A binder for this site on a bacterial DUF433 domain-containing protein has to satisfy several kinds of chemistry at once. Arginines lie close to acidic residues, so a charge that attracts one neighbor may repel another. Serines need hydrogen-bond partners when they are covered, while nonpolar patches call for close packing.

Target sequence: MTIVESTQEVPLTVTPDGTIRITGSRVSLDSVIYHYRHGATAEEIALRFPGLRLADIHSCISYCLNHQEEVDDYLANRERSAAALRERISTDPLQQQGVNEMRERIKARQADCGEMP

The starting design is a helical minibinder of 72 residues: GISEKQMDIVLDLAEYFMERKGAPFEVKNKLYEADDDKEKGLRAIREIYKSGYLPPEVVFYVKENYPEILEQ

Predicted starting complex, target first:
Amino acid sequence: MTIVESTQEVPLTVTPDGTIRITGSRVSLDSVIYHYRHGATAEEIALRFPGLRLADIHSCISYCLNHQEEVDDYLANRERSAAALRERISTDPLQQQGVNEMRERIKARQADCGEMP
Amino acid sequence: GISEKQMDIVLDLAEYFMERKGAPFEVKNKLYEADDDKEKGLRAIREIYKSGYLPPEVVFYVKENYPEILEQ
Repeated sequence: MTIVESTQEVPLTVTPDGTIRITGSRVSLDSVIYHYRHGATAEEIALRFPGLRLADIHSCISYCLNHQEEVDDYLANRERSAAALRERISTDPLQQQGVNEMRERIKARQADCGEMP
Repeated sequence: GISEKQMDIVLDLAEYFMERKGAPFEVKNKLYEADDDKEKGLRAIREIYKSGYLPPEVVFYVKENYPEILEQ
């Protein structure tokens, strides 16, 4: 039998509010997996989050591949909460006004760049 | 005022939405530099709000629960 350790510590910390973060950072598992599932390599993810170690990113991806149901349930719950918040915004005319005012400020600042999406 | 736990919720919410909306790196970096420091977190949220890149979902949540942190 090989002398390889059969377990490794996963660099994930669950916060009191239920967010799963990469240990020692404010980067969420959600963000790492989001980029991975949209085609980013672990190396590309490391460039996006310079405070993360490449080994930790690989460990997170491996964990998610081995625990897909649990991770998918976690991510679905996060998306359900986000959708509920978006729905409340779309049905509140006063909050829509504030969002529109913020968007006008963004447009004013971006005019110096000469391109707007 | 806002507690450390409550600030963490706001910062985690901001991290979620900003990453999906493609905010510029220098704006997102303000969020990551806040770490566990409540005062840095408060400053980061206010700076991101003034820059125009604080997602509407986060603005709505903060105005509903802690409106004072966005009043200047």

All structures and binding effects described here come from computation, and none has been measured in a laboratory. Each mutant makes one swap in the binder and is compared with the baseline, the best design up to that point.

## E to T at position 15

E15, in the binder's first helix, hydrogen-bonds to target S28 and S31, including the backbone of S28. After the swap to threonine, the predicted affinity is lower. T15 only grazes target R26 and S31, probably because it is too short to reach the glutamate's partners. The baseline keeps E15.

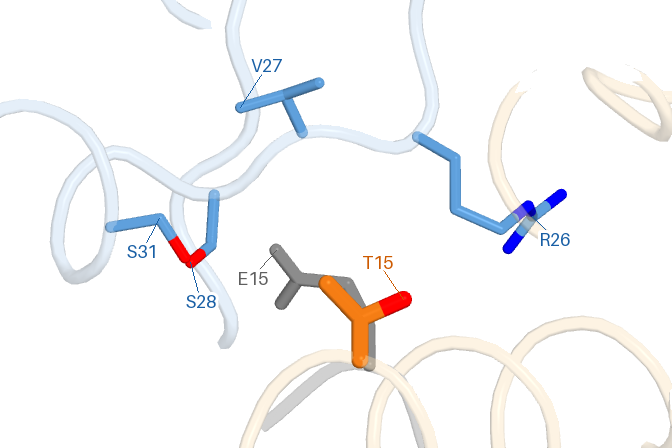
E to T at position 15, with the old side chain in gray, the new one in orange, and target R26, V27, S28 and S31 in blue. In every panel, a dashed line is a polar contact in that particular model; a bond that most other predictions lack is treated as absent in the text.

## L to M at position 11

Binder L11, also in helix 1, rests against target R26. The methionine mutant has a computed affinity similar to the baseline's. M11 keeps that contact, and binder Y61 gains one with target L85. Either side chain seems able to cover the arginine's hydrocarbon stem, and L11 stays.

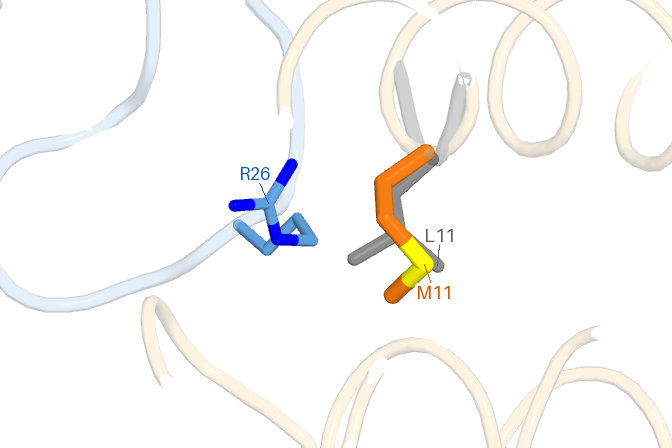
L to M at position 11, beside target R26.

## K to R at position 28

Binder K28, in helix 2, sits near another positive charge, target R48. With arginine in its place, the target is predicted to be engaged better than by the baseline. The like charges remain close, but R28 now packs against R48. Flat guanidinium groups can stack despite their charge, which may explain the gain. Binder E15 also picks up target V27, and binder F17 meets target R86. This mutant becomes the baseline.

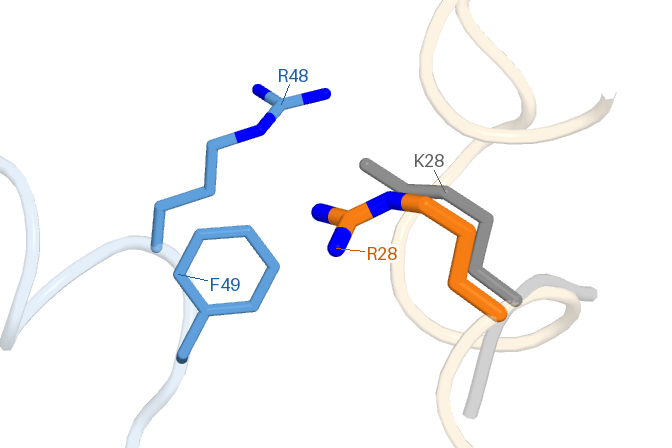
K to R at position 28, with target R48 and F49.

## E to R at position 19

In the baseline, E19 of helix 1 touches target S31, H35 and F49, hydrogen-bonds to H35 and forms a salt bridge with R48. Swapping it for arginine is expected to make the design bind worse. R19 lies against target D30 and S31, with neither polar bond. A positive side chain seems poorly suited to the space beside target R48, so E19 stays.

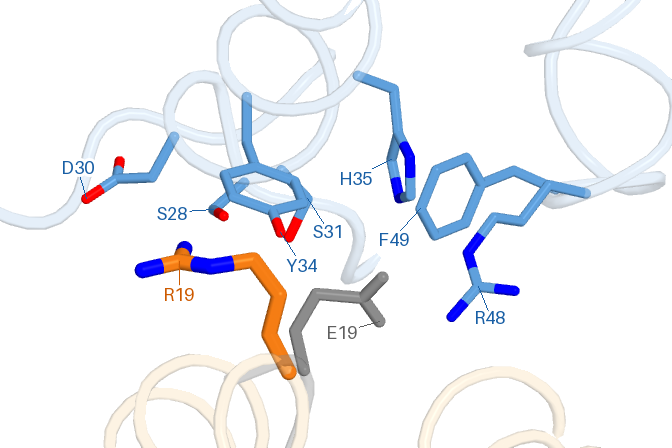
E to R at position 19, among target D30, S31, H35, R48 and F49.

## I to R at position 9

Binder I9, in helix 1, leans on D17 in a target loop. After the swap to arginine, the modelled affinity is about the same. Although their charges are opposite, R9 only brushes D17 and forms no salt bridge, which may be why it adds nothing. The swap is not kept.

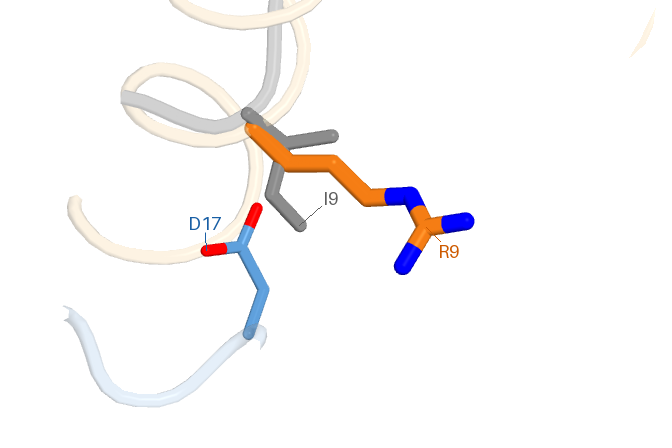
I to R at position 9, next to target D17.

## F to P at position 60

Binder F60, in helix 4, covers a stretch of target helix that includes L85, R88 and I89. The proline mutant falls below the baseline in predicted affinity. P60 touches target I89 and Q95 but leaves L85 and R88. New contacts elsewhere, from binder Y49 to target M102 and binder L70 to target R105, do not compensate. Losing the broad ring probably hurts, and proline may also strain the helix.

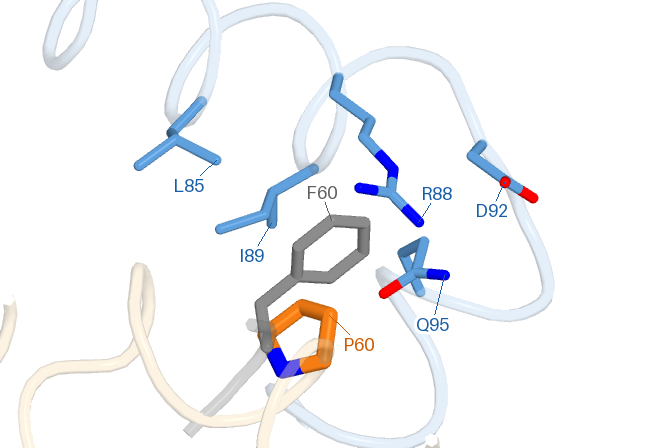
F to P at position 60, facing target L85, R88, I89, D92 and Q95.

## R to V at position 28

Binder R28 lies against target R48. With valine there, the modelled binder engages the target worse than the baseline does. V28 scarcely reaches R48, and although binder F25 and Y32 gain contacts, binder E15 and E19 lose some packing. Contact with the target arginine apparently outweighs relief from charge repulsion, and R28 stays.

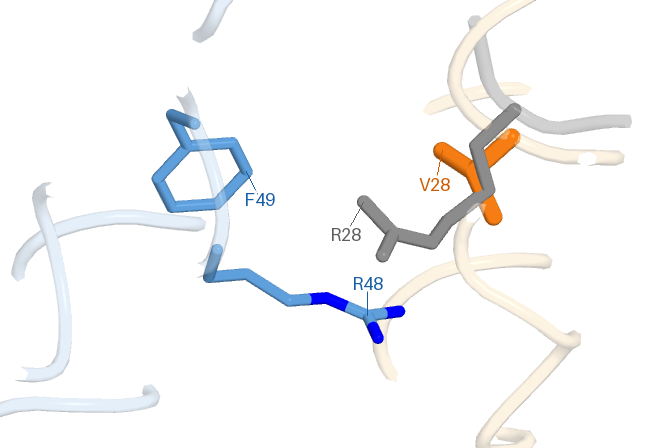
R to V at position 28, with target R48 and F49.

## E to N at position 15

Binder E15 lies along target V27 and S28 and hydrogen-bonds to S28 and S31. Asparagine here is predicted to make the design bind worse. N15 bonds to the backbone of target R26 instead. The shorter amide finds a partner, but that bond seems a poor substitute for the serine network.

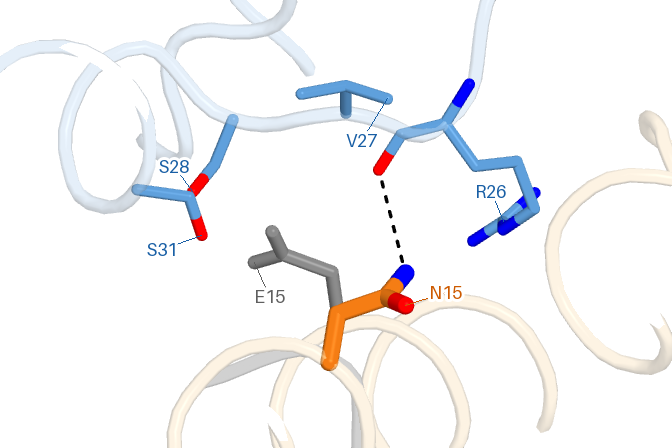
E to N at position 15, near target R26, V27, S28 and S31.

## R to Y at position 20

In the baseline, R20 of helix 1 makes only glancing contact with target D30 and S31. After the swap to tyrosine, the predicted affinity is far lower. The mutant cannot be placed reliably on the target, so there are no new contacts to interpret, and the old ones do not explain so large a loss. R20 stays.

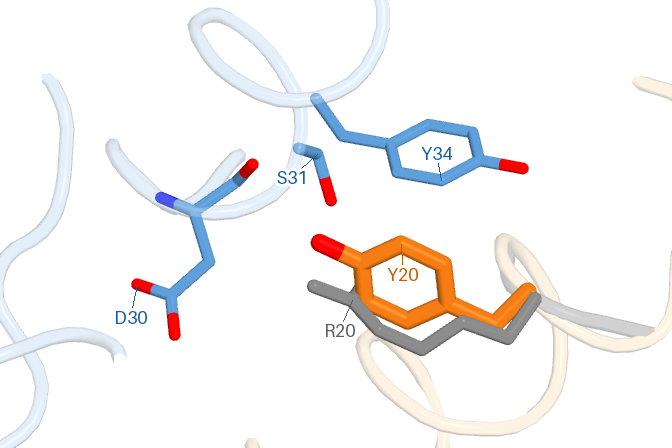
R to Y at position 20, with the mutant laid onto the baseline's pose near target D30, S31 and Y34.

## K to W at position 5

Binder K5, early in helix 1, has no consistent contact with the target. The tryptophan mutant roughly matches the baseline in computed affinity. W5 reaches target P16, but this contact may be too peripheral to matter, and the swap is not carried forward.

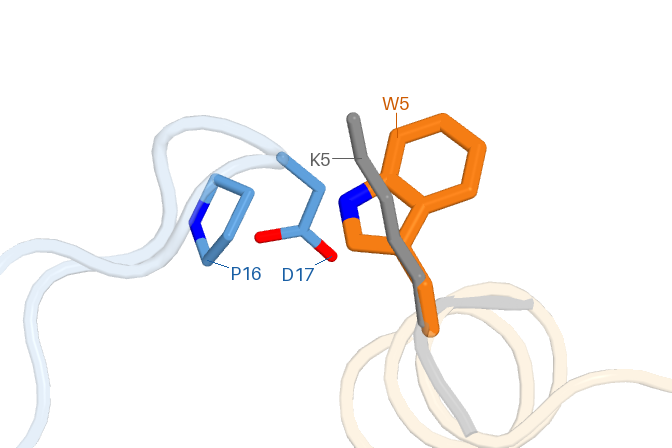
K to W at position 5, beside target P16 and D17.

## D to N at position 12

Binder D12, in helix 1, touches target T19 and forms salt bridges with R21 and R26, while lying near the target's negative D17. With asparagine in place, the target is expected to be engaged better than by the baseline. N12 keeps the T19 contact and hydrogen-bonds to both D17 and R26. Turning a repelling neighbor into a partner appears to be worth more than the salt bridges, even though binder D8 now sits near target D17. The new baseline carries N12 and R28.

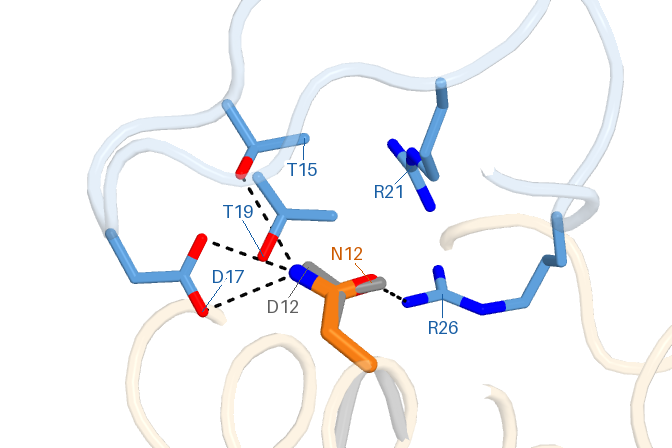
D to N at position 12, among target T15, D17, T19, R21 and R26.

## F to Y at position 60

Binder F60 contacts target L85, R88, I89 and D92. Tyrosine makes no clear difference to predicted binding. Y60 hydrogen-bonds to target D92 and reaches Q95 but loses L85, so the gains and the loss may cancel. F60 stays.

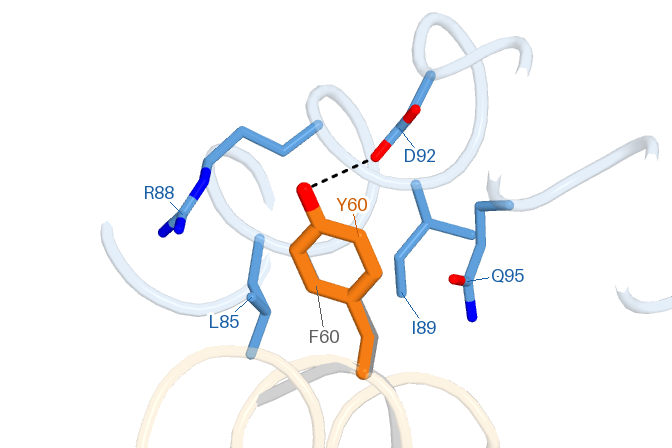
F to Y at position 60, with the old binder laid onto the new pose by target L85, R88, I89, D92 and Q95.

## E to N at position 19

Binder E19 hydrogen-bonds to target H35 and pairs its charge with target R48. After the swap to asparagine, the computed affinity is lower. N19 hydrogen-bonds to target S31, H35 and R48 but cannot form a salt bridge. Binder D8 also loses its bridges to target R21 and R26, and binder R28 its bond to the R48 backbone. Negative charge seems to matter here in a way that extra hydrogen bonds do not replace.

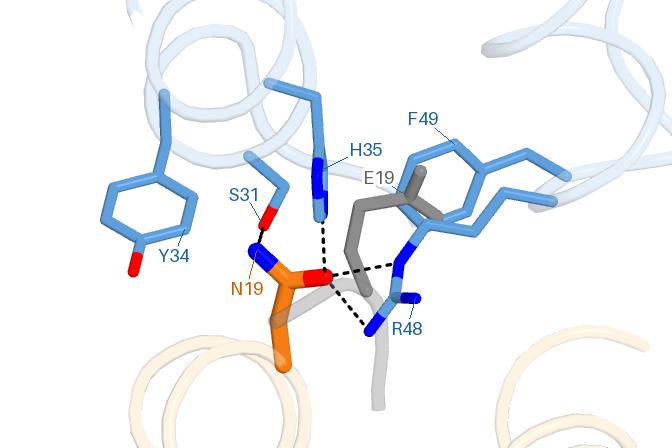
E to N at position 19, with target S31, Y34, H35, R48 and F49.

## L to V at position 11

Binder L11 lies alongside target R26. The valine mutant has a lower predicted affinity than the baseline. V11 still touches R26, but binder N12 loses its hydrogen bond to that residue, and binder D8 its salt bridge to target R21. Leucine and methionine may be long enough to support this polar network where valine is not.

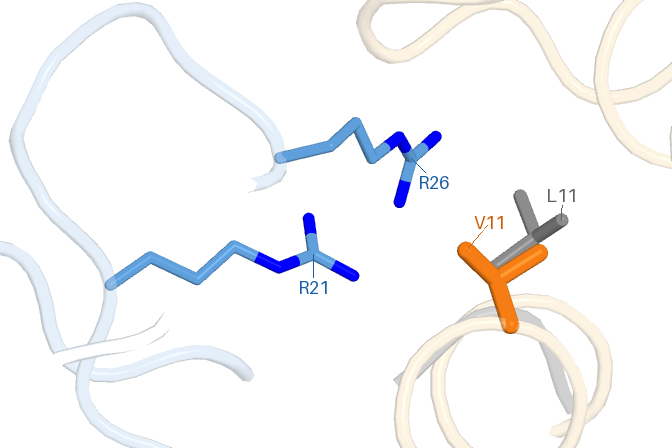
L to V at position 11, near target R21 and R26.

## Y to Q at position 16

Binder Y16, in helix 1, packs against target R78 and A82 and hydrogen-bonds to E79. With glutamine in place, modelled engagement is far worse than the baseline's. The binder shifts on the target, and Q16 bonds to target S28, while binder E15 loses its packing on V27 and S28 and its bond to the S28 backbone. The tyrosine probably anchors helix 1 in position, and it is retained.

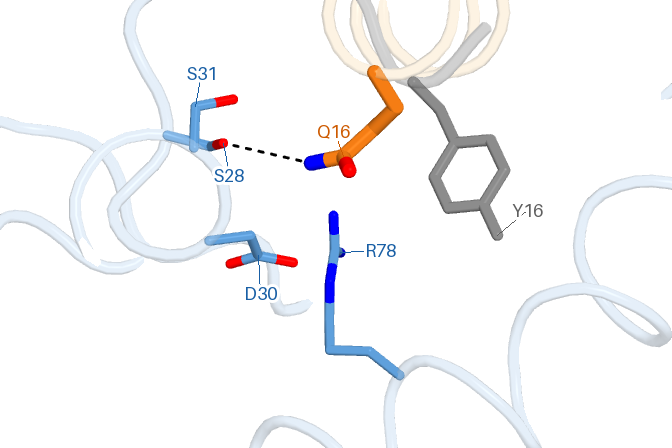
Y to Q at position 16, with the old binder laid onto the new pose by target S28, D30, S31 and R78.

## E to D at position 19

Binder E19 sits among target S31, H35, R48 and F49. Shortening it to aspartate is predicted to make the design bind better. D19 leaves S31, keeps the H35 hydrogen bond and the R48 salt bridge, and adds a backbone hydrogen bond with R48. Binder Y16 also gains contact with target D30. Since similarly sized asparagine fares worse, the benefit probably needs both the short reach and the charge. D19 joins N12 and R28 in the baseline.

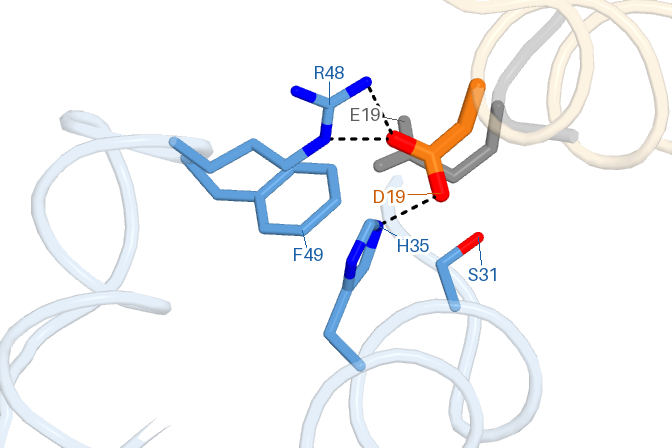
E to D at position 19, with target S31, H35, R48 and F49.

## E to L at position 15

Binder E15 still touches target V27 and bonds to S28 and S31. After the swap to leucine, the expected affinity is lower. L15 rests on target R26 instead, and binder F60 loses contact with target D92. Like threonine and asparagine, leucine gives up the serine hydrogen bonds, the likely cause in each case.

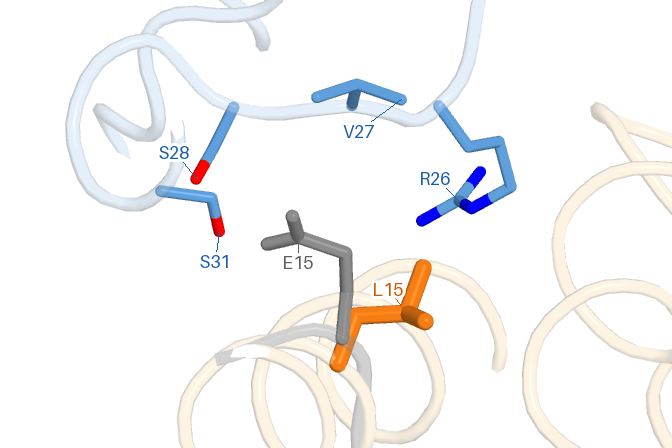
E to L at position 15, beside target R26, V27, S28 and S31.

## E to I at position 57

Binder E57, in helix 4, lies against target L85, R86 and I89 and forms a salt bridge with R86. The isoleucine mutant trails the baseline in computed affinity. I57 touches the same residues, which points to the missing salt bridge as the cause. E57 stays.

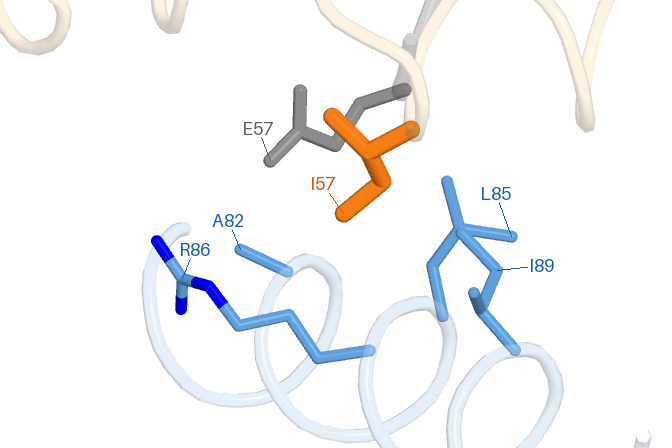
E to I at position 57, facing target A82, L85, R86 and I89.

## F to W at position 60

Binder F60 spans target L85, R88, I89 and D92. With tryptophan in place, the target is predicted to be engaged about as well as by the baseline. W60 hydrogen-bonds to target D92 and reaches Q95, but binder E64 loses its salt bridge to target R88 and lies near the like-charged D92. These effects may offset each other, and F60 stays.

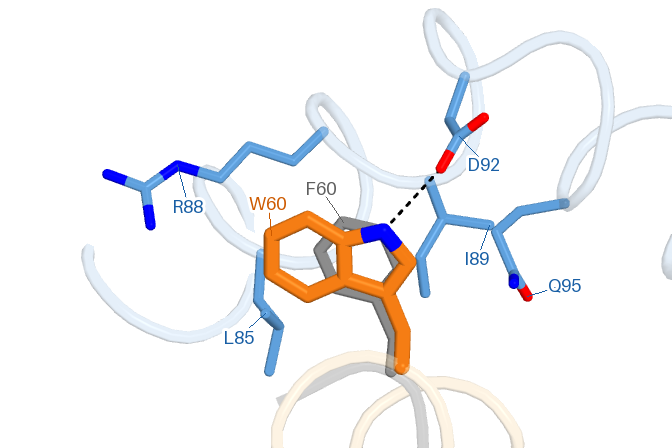
F to W at position 60, with target L85, R88, I89, D92 and Q95.

## What the target wants from a binder

The best design combines K to R at position 28, D to N at position 12 and E to D at position 19, and is predicted to bind far better than the start. Its interface is modelled with confidence.

Final sequence: GISEKQMDIVLNLAEYFMDRKGAPFEVRNKLYEADDDKEKGLRAIREIYKSGYLPPEVVFYVKENYPEILEQ

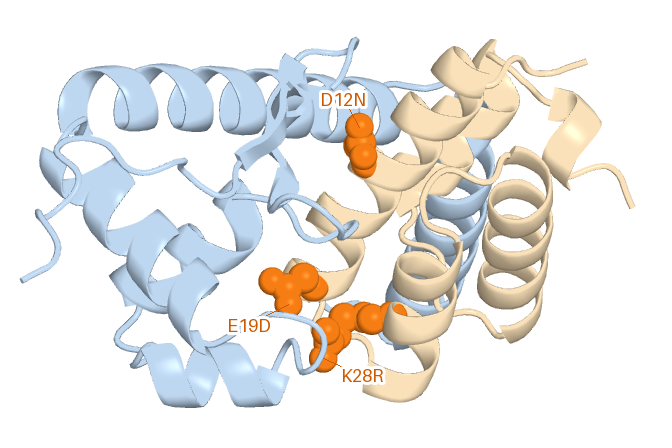
The whole final complex, with the target in pale blue, the binder in pale orange, and side chains that differ from the start as orange spheres.

The predictions favor an interface built around binder helix 1. Position 15 suits a glutamate that reaches target S28 and S31, and position 16 a tyrosine against target R78, E79 and A82. Charge is best matched locally: neutral asparagine at 12 between target D17 and R26, but negative aspartate at 19 beside target H35 and R48. Position 11 takes leucine or methionine, and arginine is best kept at 20, although the reason is unclear.

Beyond that helix, the models favor arginine at 28 against target R48, glutamate at 57 paired with target R86, and an aromatic ring at 60 over target R88 and I89. They argue against short or nonpolar replacements at 15, a neutral or positive residue at 19, valine at 11 or 28, isoleucine at 57 and proline at 60. The largest predicted losses in binding come from glutamine at 16 and tyrosine at 20.